Fitting a minibinder to an enterococcal regulator

An arginine, long and positively charged, lies among phenylalanines and leucines on the helical surface of our target, an XRE family transcriptional regulator from Enterococcus faecalis. What should a 79-residue minibinder offer such a surface?

Target: IVIPPAIFFYYSTLFDSRFKTLQQNRFKNLQCYTLFTLCLIISKSLNNSLYTFKNKDIRELKNFYKNREVILGADYAILSHLYMAVPEYSNELNFLTEKLFPINQSYGDIHDHAVQLCIKNAVTVFLEKKDFEKADYFLEQFDIVRKVPSFILDGTINLEMIYLKHLRNFLKKRNMEEYLKAVNIVNLFSQLGENDTYKELVKEVTEIARKENFEVPSSLNIIADTFEGVGYLKSDK

Starting binder: MARRRRFGRNPSSLRSLLRTFVYALVDAYDDVFDDPEELAEFFKAAVIINPDLARVYPELADRFPGNERAEELIDRIFD

Here is the predicted structure of the unmutated complex.
Amino acid sequence: IVIPPAIFFYYSTLFDSRFKTLQQNRFKNLQCYTLFTLCLIISKSLNNSLYTFKNKDIRELKNFYKNREVILGADYAILSHLYMAVPEYSNELNFLTEKLFPINQSYGDIHDHAVQLCIKNAVTVFLEKKDFEKADYFLEQFDIVRKVPSFILDGTINLEMIYLKHLRNFLKKRNMEEYLKAVNIVNLFSQLGENDTYKELVKEVTEIARKENFEVPSSLNIIADTFEGVGYLKSDK
Amino acid sequence: MARRRRFGRNPSSLRSLLRTFVYALVDAYDDVFDDPEELAEFFKAAVIINPDLARVYPELADRFPGNERAEELIDRIFD
């Protein structure tokens, strides 16, 4: 999508203004803080930080959580968002991680989905940072979740976690075999009709190979969707 | 061509981010913003300035059934 510069500037200014209002009210309730952390992610993606997260924010978050006894899906979203927005504070966030994990029971579809999404996003973030200790912690948390009685497992997230395990092995050991296994899982999303996930993962796995200066063999077969197309890799490449 | 298919799954970080943003906006509606138009413009601005969110934007054309505030927000986003 091509956005004229004047339109982009207008909406960037509007976003900044509304984000400032949200910043002032972020601790009003759980939903406000959830939205604030999401806007931190959006703000960071603009490559122009509108809010600089600081140690003060960690102290305020600890105070916010001091008296919370009931954990909801939104709490997992908050942790997920903060890992994505401010991964440099991941150690300072350990207090929240320890409050939310491990999972020992199901609390319904919305809760269970939020838990799984938090785990998936955390693994993704920590693999990007090459923080294998934290990535492995969350890979283990998913294995625990899978064994929780009556936990409502999301089959698509489960398949993404298998992809992330292979990606972790590739990043740690630089093993072509593990990269190819990750690509094979990515291709399954296309075969399952999960085209948006397929496109995201093709972009991710291709960019990781580029960033690692890893030469992709000509035998690698990545199949693109017809209308957005990453491209079909020919067998003679 | 199943253009309006709703799944209970949220498989990508990008799609998950956008869905979470809509839910958070709806939940924070009366607590942060007094005007529903203000809320809708905030979401629209977020989508427009983030090209990855703009790419999944049409898939959120479906309303969140049974949530009047979510329906109002989606209607304002899609004109």

All structures and binding effects here are computed rather than measured, and may be mistaken. Each round makes substitutions in the binder's parent sequence, the best design so far, and is judged against it.

The starting binder has no reliable placement on the target, so no contacts can be assigned. What follows from Ser12 to Arg in helix 1 and Leu53 to Phe in helix 3?

Prediction: Affinity rises sharply, and this becomes the parent sequence. Arg12 forms salt bridges with the target's Glu128 and Glu204, while Phe53 makes no lasting contact. Charge pairing may anchor the binder, though the substitutions are not tested separately.

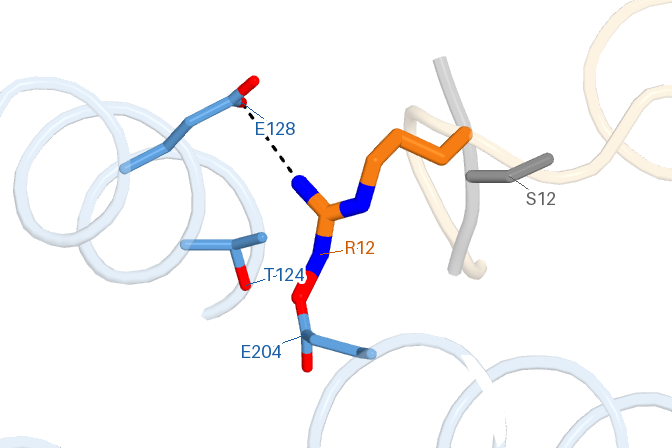
Ser12 to Arg near target Glu128 and Glu204, with the old binder overlaid on the new pose, the old side chain gray, the new orange and target residues blue. Dashes in these pictures mark polar contacts in a single prediction; the description keeps to bonds found in a majority of the models.

Asp31 in helix 1 hydrogen-bonds to the target's Lys28 backbone and Asn29. In helix 2, Glu38 rests against target Arg18, and Phe42 against Phe15, Arg18 and Cys39. How do Asp31 to Ser, Glu38 to Asp and Phe42 to Leu fare?

Prediction: The variant is expected to be a much weaker binder, with no dependable pose. All three side chains shrink and may no longer reach their partners.

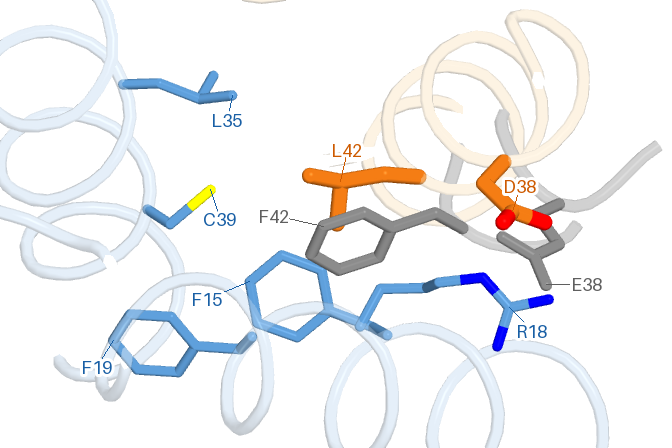
Phe42 to Leu and Glu38 to Asp beside target Phe15, Arg18 and Cys39.

What about Arg4 to Lys, at a loop position without steady contact, plus Ile48 to His, where helix 2 meets the target's Tyr11?

Prediction: Affinity falls steeply and the pose becomes uncertain. Histidine is more polar than isoleucine, but the contacts do not establish a cause.

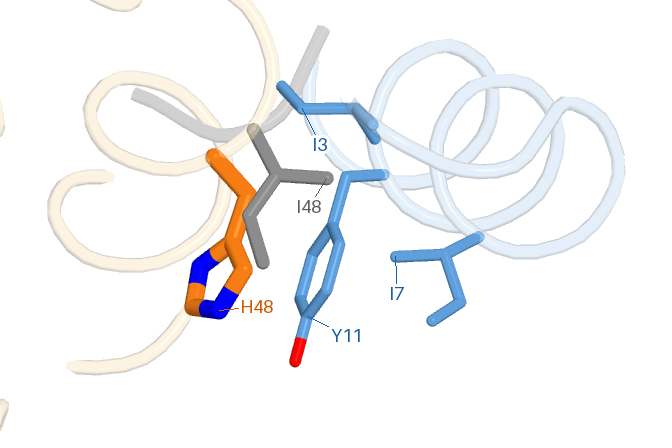
Ile48 to His near target Ile3 and Tyr11.

Suppose Phe42 to Leu, again facing the target's Phe15, Arg18 and Cys39, accompanies Glu68 to Pro, away from the interface in helix 4?

Prediction: The pair is predicted to be very damaging, leaving no reliable pose. Leucine may underfill the ring's space, or proline, lacking a backbone amide hydrogen, may disturb the helix.

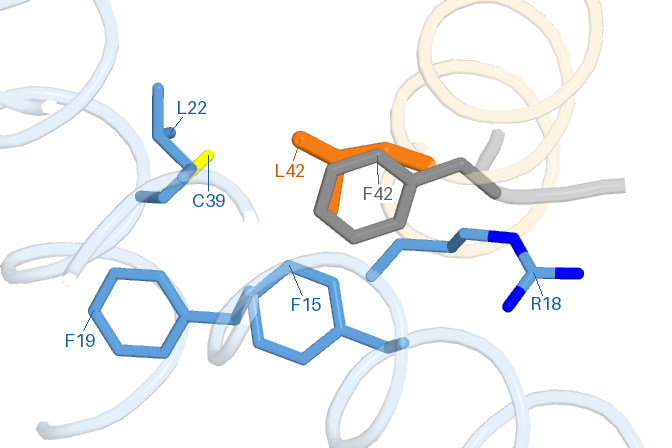
Phe42 to Leu facing target Phe15, Arg18 and Cys39.

The binder's loop residue Phe7 touches target Gly73, Ala74, Ala77 and Ala114, while Ile49 in helix 2 lies against Phe8, Tyr11, Ser12, Phe15 and Leu46. What comes of Phe7 to Asn and Ile49 to Leu, with Arg4 to Lys at the noncontacting position?

Prediction: Affinity increases, and all three carry forward. The pose shifts. Leu49 keeps the same neighbors, Asn7 hydrogen-bonds to the target's Ala85 backbone, and Lys4 stays free. Binder Leu17 gains target His81 and Arg12 pairs with target Asp154, while binder Arg9 loses several contacts. The new seating may fit better overall.

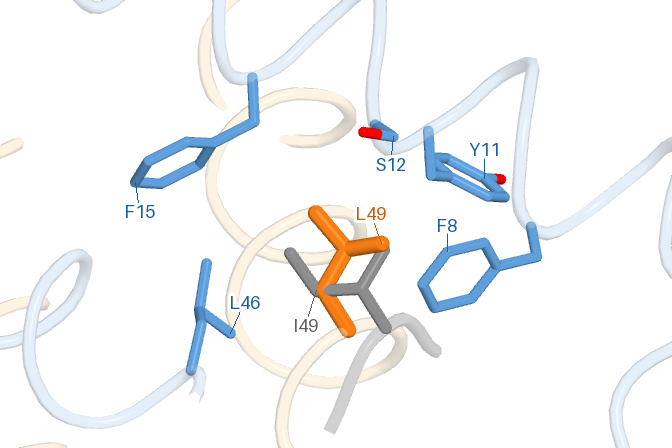
Ile49 to Leu among target Phe8, Tyr11, Phe15 and Leu46.

Asn10, in a binder loop, grazes the target's Lys120 and Glu200, and Ile48 now touches target Ile3 and Tyr11. Where do Asn10 to Thr and Ile48 to His lead?

Prediction: Binding is far less likely, by the model, which finds no settled pose. The old contacts offer no clear explanation.

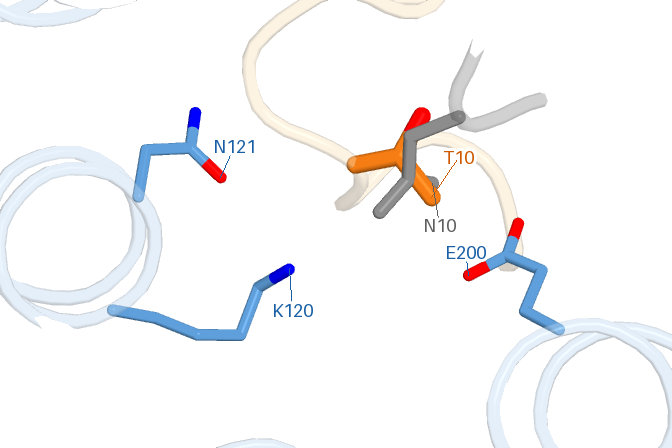
Asn10 to Thr near target Lys120 and Glu200, with the variant overlaid on the earlier pose.

In helix 1, Phe21 sits against the target's Leu35, Cys39 and Ile42, and Val32 against its Leu22 and Cys32. What do Phe21 to Leu and Val32 to Leu do?

Prediction: Affinity decreases greatly, and no pose is trustworthy. Both positions remain hydrophobic, so shape probably matters: losing the ring could leave a gap, and enlarging valine could crowd its neighbors.

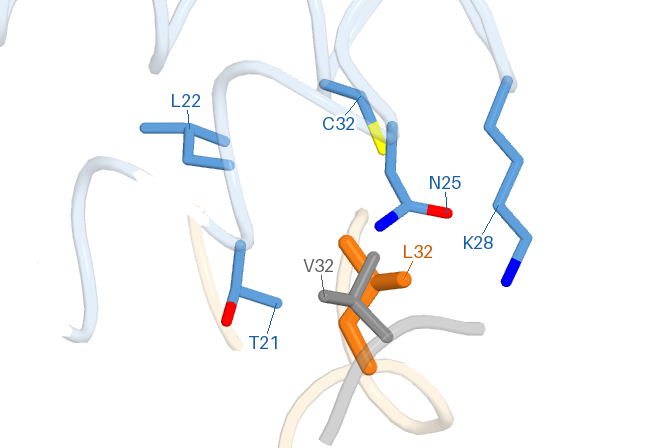
Val32 to Leu beside target Leu22 and Cys32.

Pro11, early in helix 1, only brushes the target's Glu200. What if Pro11 to Asp joins Ile48 to His, still opposite target Ile3 and Tyr11?

Prediction: The combination is predicted to be advantageous and becomes the parent sequence. His48 retains both neighbors, and Asp11 has no steady partner. Binder Glu41 gains a hydrogen bond to target Tyr10 and Ala45 reaches target Leu14, although Arg12 loses Asp154 and nears the like-charged Lys120. Aspartate often stabilizes the start of a helix, which may help. Histidine's effect at 48 evidently depends on its company.

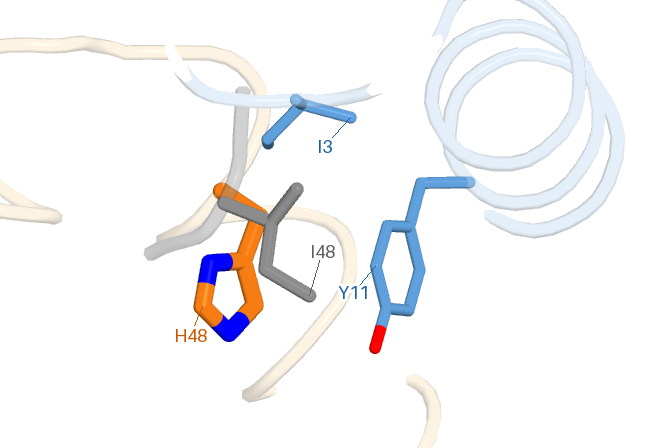
Ile48 to His against target Ile3 and Tyr11.

The binder's loop residue Arg9 now forms a salt bridge with target Glu204, Asn10 has no stable contact, and Phe42 still meets target Phe15, Arg18 and Cys39. How does the binder take Arg9 to Leu, Asn10 to Thr and Phe42 to Leu?

Prediction: Affinity falls a long way. Leu9 touches target Met84, Thr10 stays free and Leu42 keeps the ring's neighbors. However, Arg9's salt bridge is gone, as are the one from binder Glu38 to target Arg18 and the hydrogen bond from Glu41 to target Tyr10. These polar losses plausibly contribute.

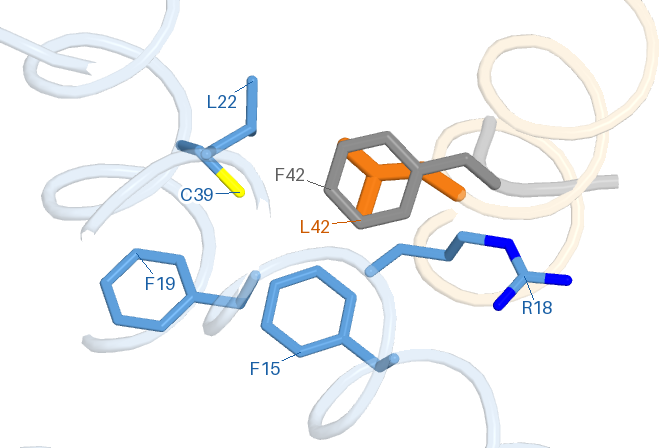
Phe42 to Leu near target Phe15, Arg18 and Cys39.

Leu17 in helix 1 leans on the target's His81, and Ala46 in helix 2 on its Phe15. What is the effect of Leu17 to Asn with Ala46 to Gly?

Prediction: A far weaker binder is expected, without a defined pose. Both substitutions remove nonpolar surface, and glycine may also loosen the helix.

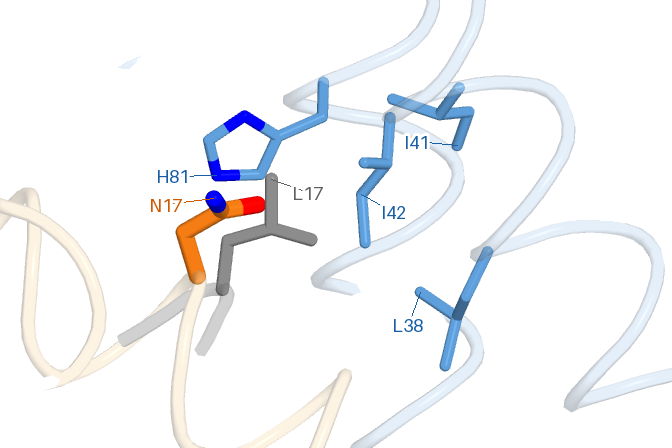
Leu17 to Asn near target Ile41, Ile42 and His81, with the variant overlaid on the earlier pose.

Thr20 in helix 1 contacts the target's Leu38, Ala74 and Ala77. What happens when Thr20 to Asp accompanies Asn10 to Thr in the free loop and Phe42 to Leu opposite target Phe15?

Prediction: Affinity decreases sharply, and the placement is no longer reliable. A charge among nonpolar neighbors may be costly, and Leu42 has now appeared in four variants with large predicted losses, though never alone.

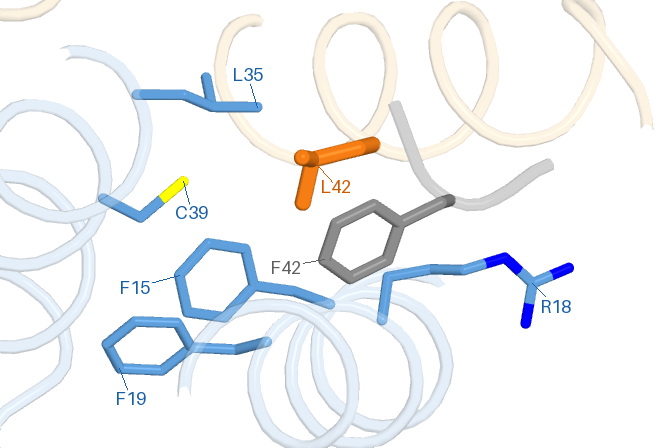
Phe42 to Leu opposite target Phe15, Arg18 and Cys39.

Asp31 still hydrogen-bonds to the target's Lys28 and Asn29, and Glu41 in helix 2 to its Tyr10. What do you expect from Asp31 to Ser and Glu41 to Phe?

Prediction: These are predicted to be severely damaging, and no convincing pose emerges. Phenylalanine cannot replace glutamate's hydrogen bond, and serine lacks aspartate's charge, so either could be responsible.

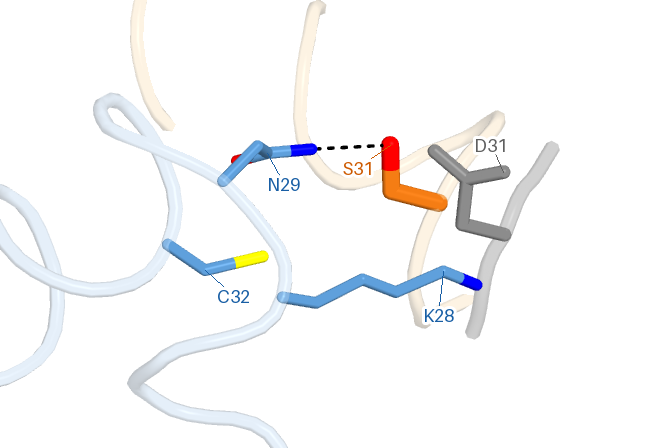
Asp31 to Ser beside target Lys28 and Asn29.

Ala45 nestles against the target's Tyr11, Leu14 and Phe15, and His48 against its Ile3 and Tyr11. How do Ala45 to His and His48 to Tyr compare with the parent sequence?

Prediction: By the model, the variant is much less likely to bind and has no secure placement. A ring probably overfills alanine's niche, and the larger tyrosine may add crowding.

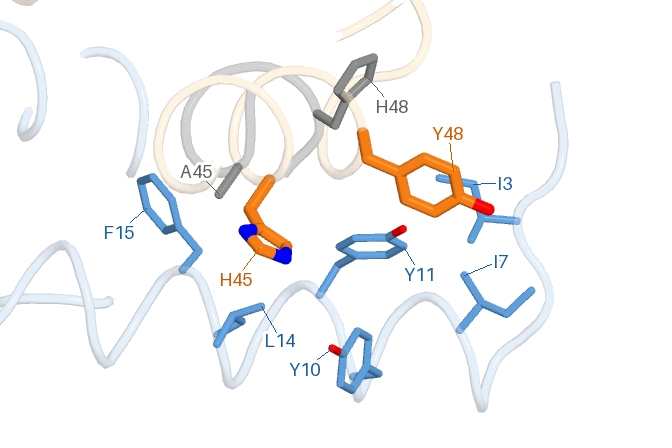
Ala45 to His and His48 to Tyr near target Tyr11, Leu14 and Phe15.

Neither Asn10 in the loop nor Ile74 in helix 4 steadily touches the target. What results from Asn10 to Thr with Ile74 to Ala?

Prediction: Affinity rises, and both enter the parent sequence. Thr10 just grazes target Glu200, Ala74 makes no lasting contact, and binder Asp11 approaches the like-charged Glu200. These contacts do not explain the gain, but Thr10 need not be harmful in itself.

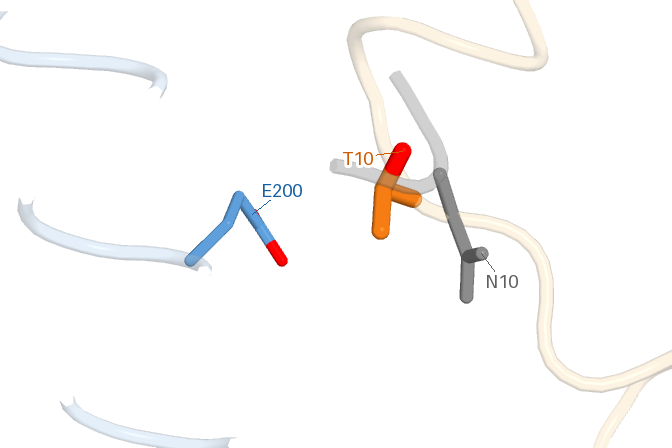
Asn10 to Thr near target Glu200.

Arg9 now hydrogen-bonds to the target's His81 and touches its Met84, while Thr20 rests on target Leu38. What about Arg9 to Leu with Thr20 to Asp?

Prediction: Affinity decreases. Asp20 forms a hydrogen bond to His81, but Leu9 has no consistent partner. The new bond apparently does not repay the loss of the old contacts.

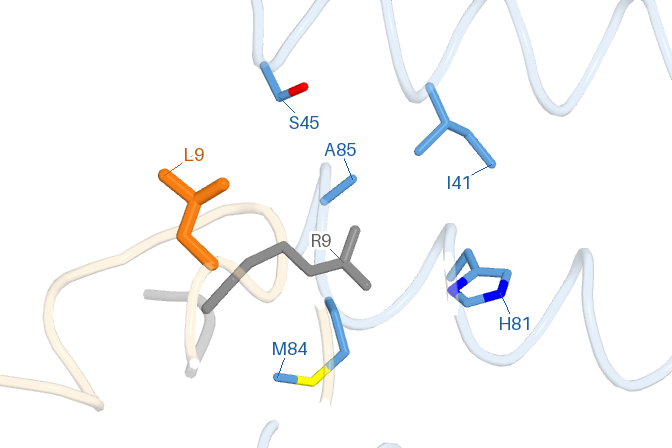
Arg9 to Leu near target His81 and Met84.

The best design is therefore the one from round 14, expected to be a much stronger binder than the start, with a confidently modelled interface.

Final binder: MARKRRNGRTDRSLRSLLRTFVYALVDAYDDVFDDPEELAEFFKAAVHLNPDFARVYPELADRFPGNERAEELADRIFD

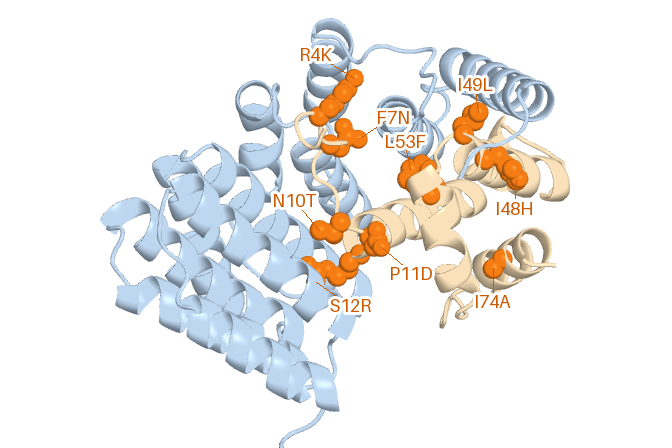
The final complex, with the target pale blue, the binder pale orange and side chains that differ from the start as orange spheres.

What, then, does this target want? The predictions favor a closely fitted hydrophobic center, though every inference rests on combined substitutions. On binder helix 1, Leu17 and Phe21 cover a patch that includes target Leu35, Cys39, Ile42 and His81, with uncharged Thr20 against Leu38 and compact Val32 against Leu22 and Cys32. On helix 2, aromatic Phe42, small Ala45 and Ala46, and aliphatic Leu49 surround target Phe15, while His48 meets Tyr11.

At the rim, the predictions favor polar partners: binder Glu38 for target Arg18, Asp31 for Lys28 and Asn29, Arg9 for His81, and Arg12 for nearby acids, finally Glu160. They argue against shrinking the two central phenylalanines, enlarging Ala45, putting asparagine at 17 or aspartate at 20, and stripping the rim of its charged, hydrogen-bonding side chains.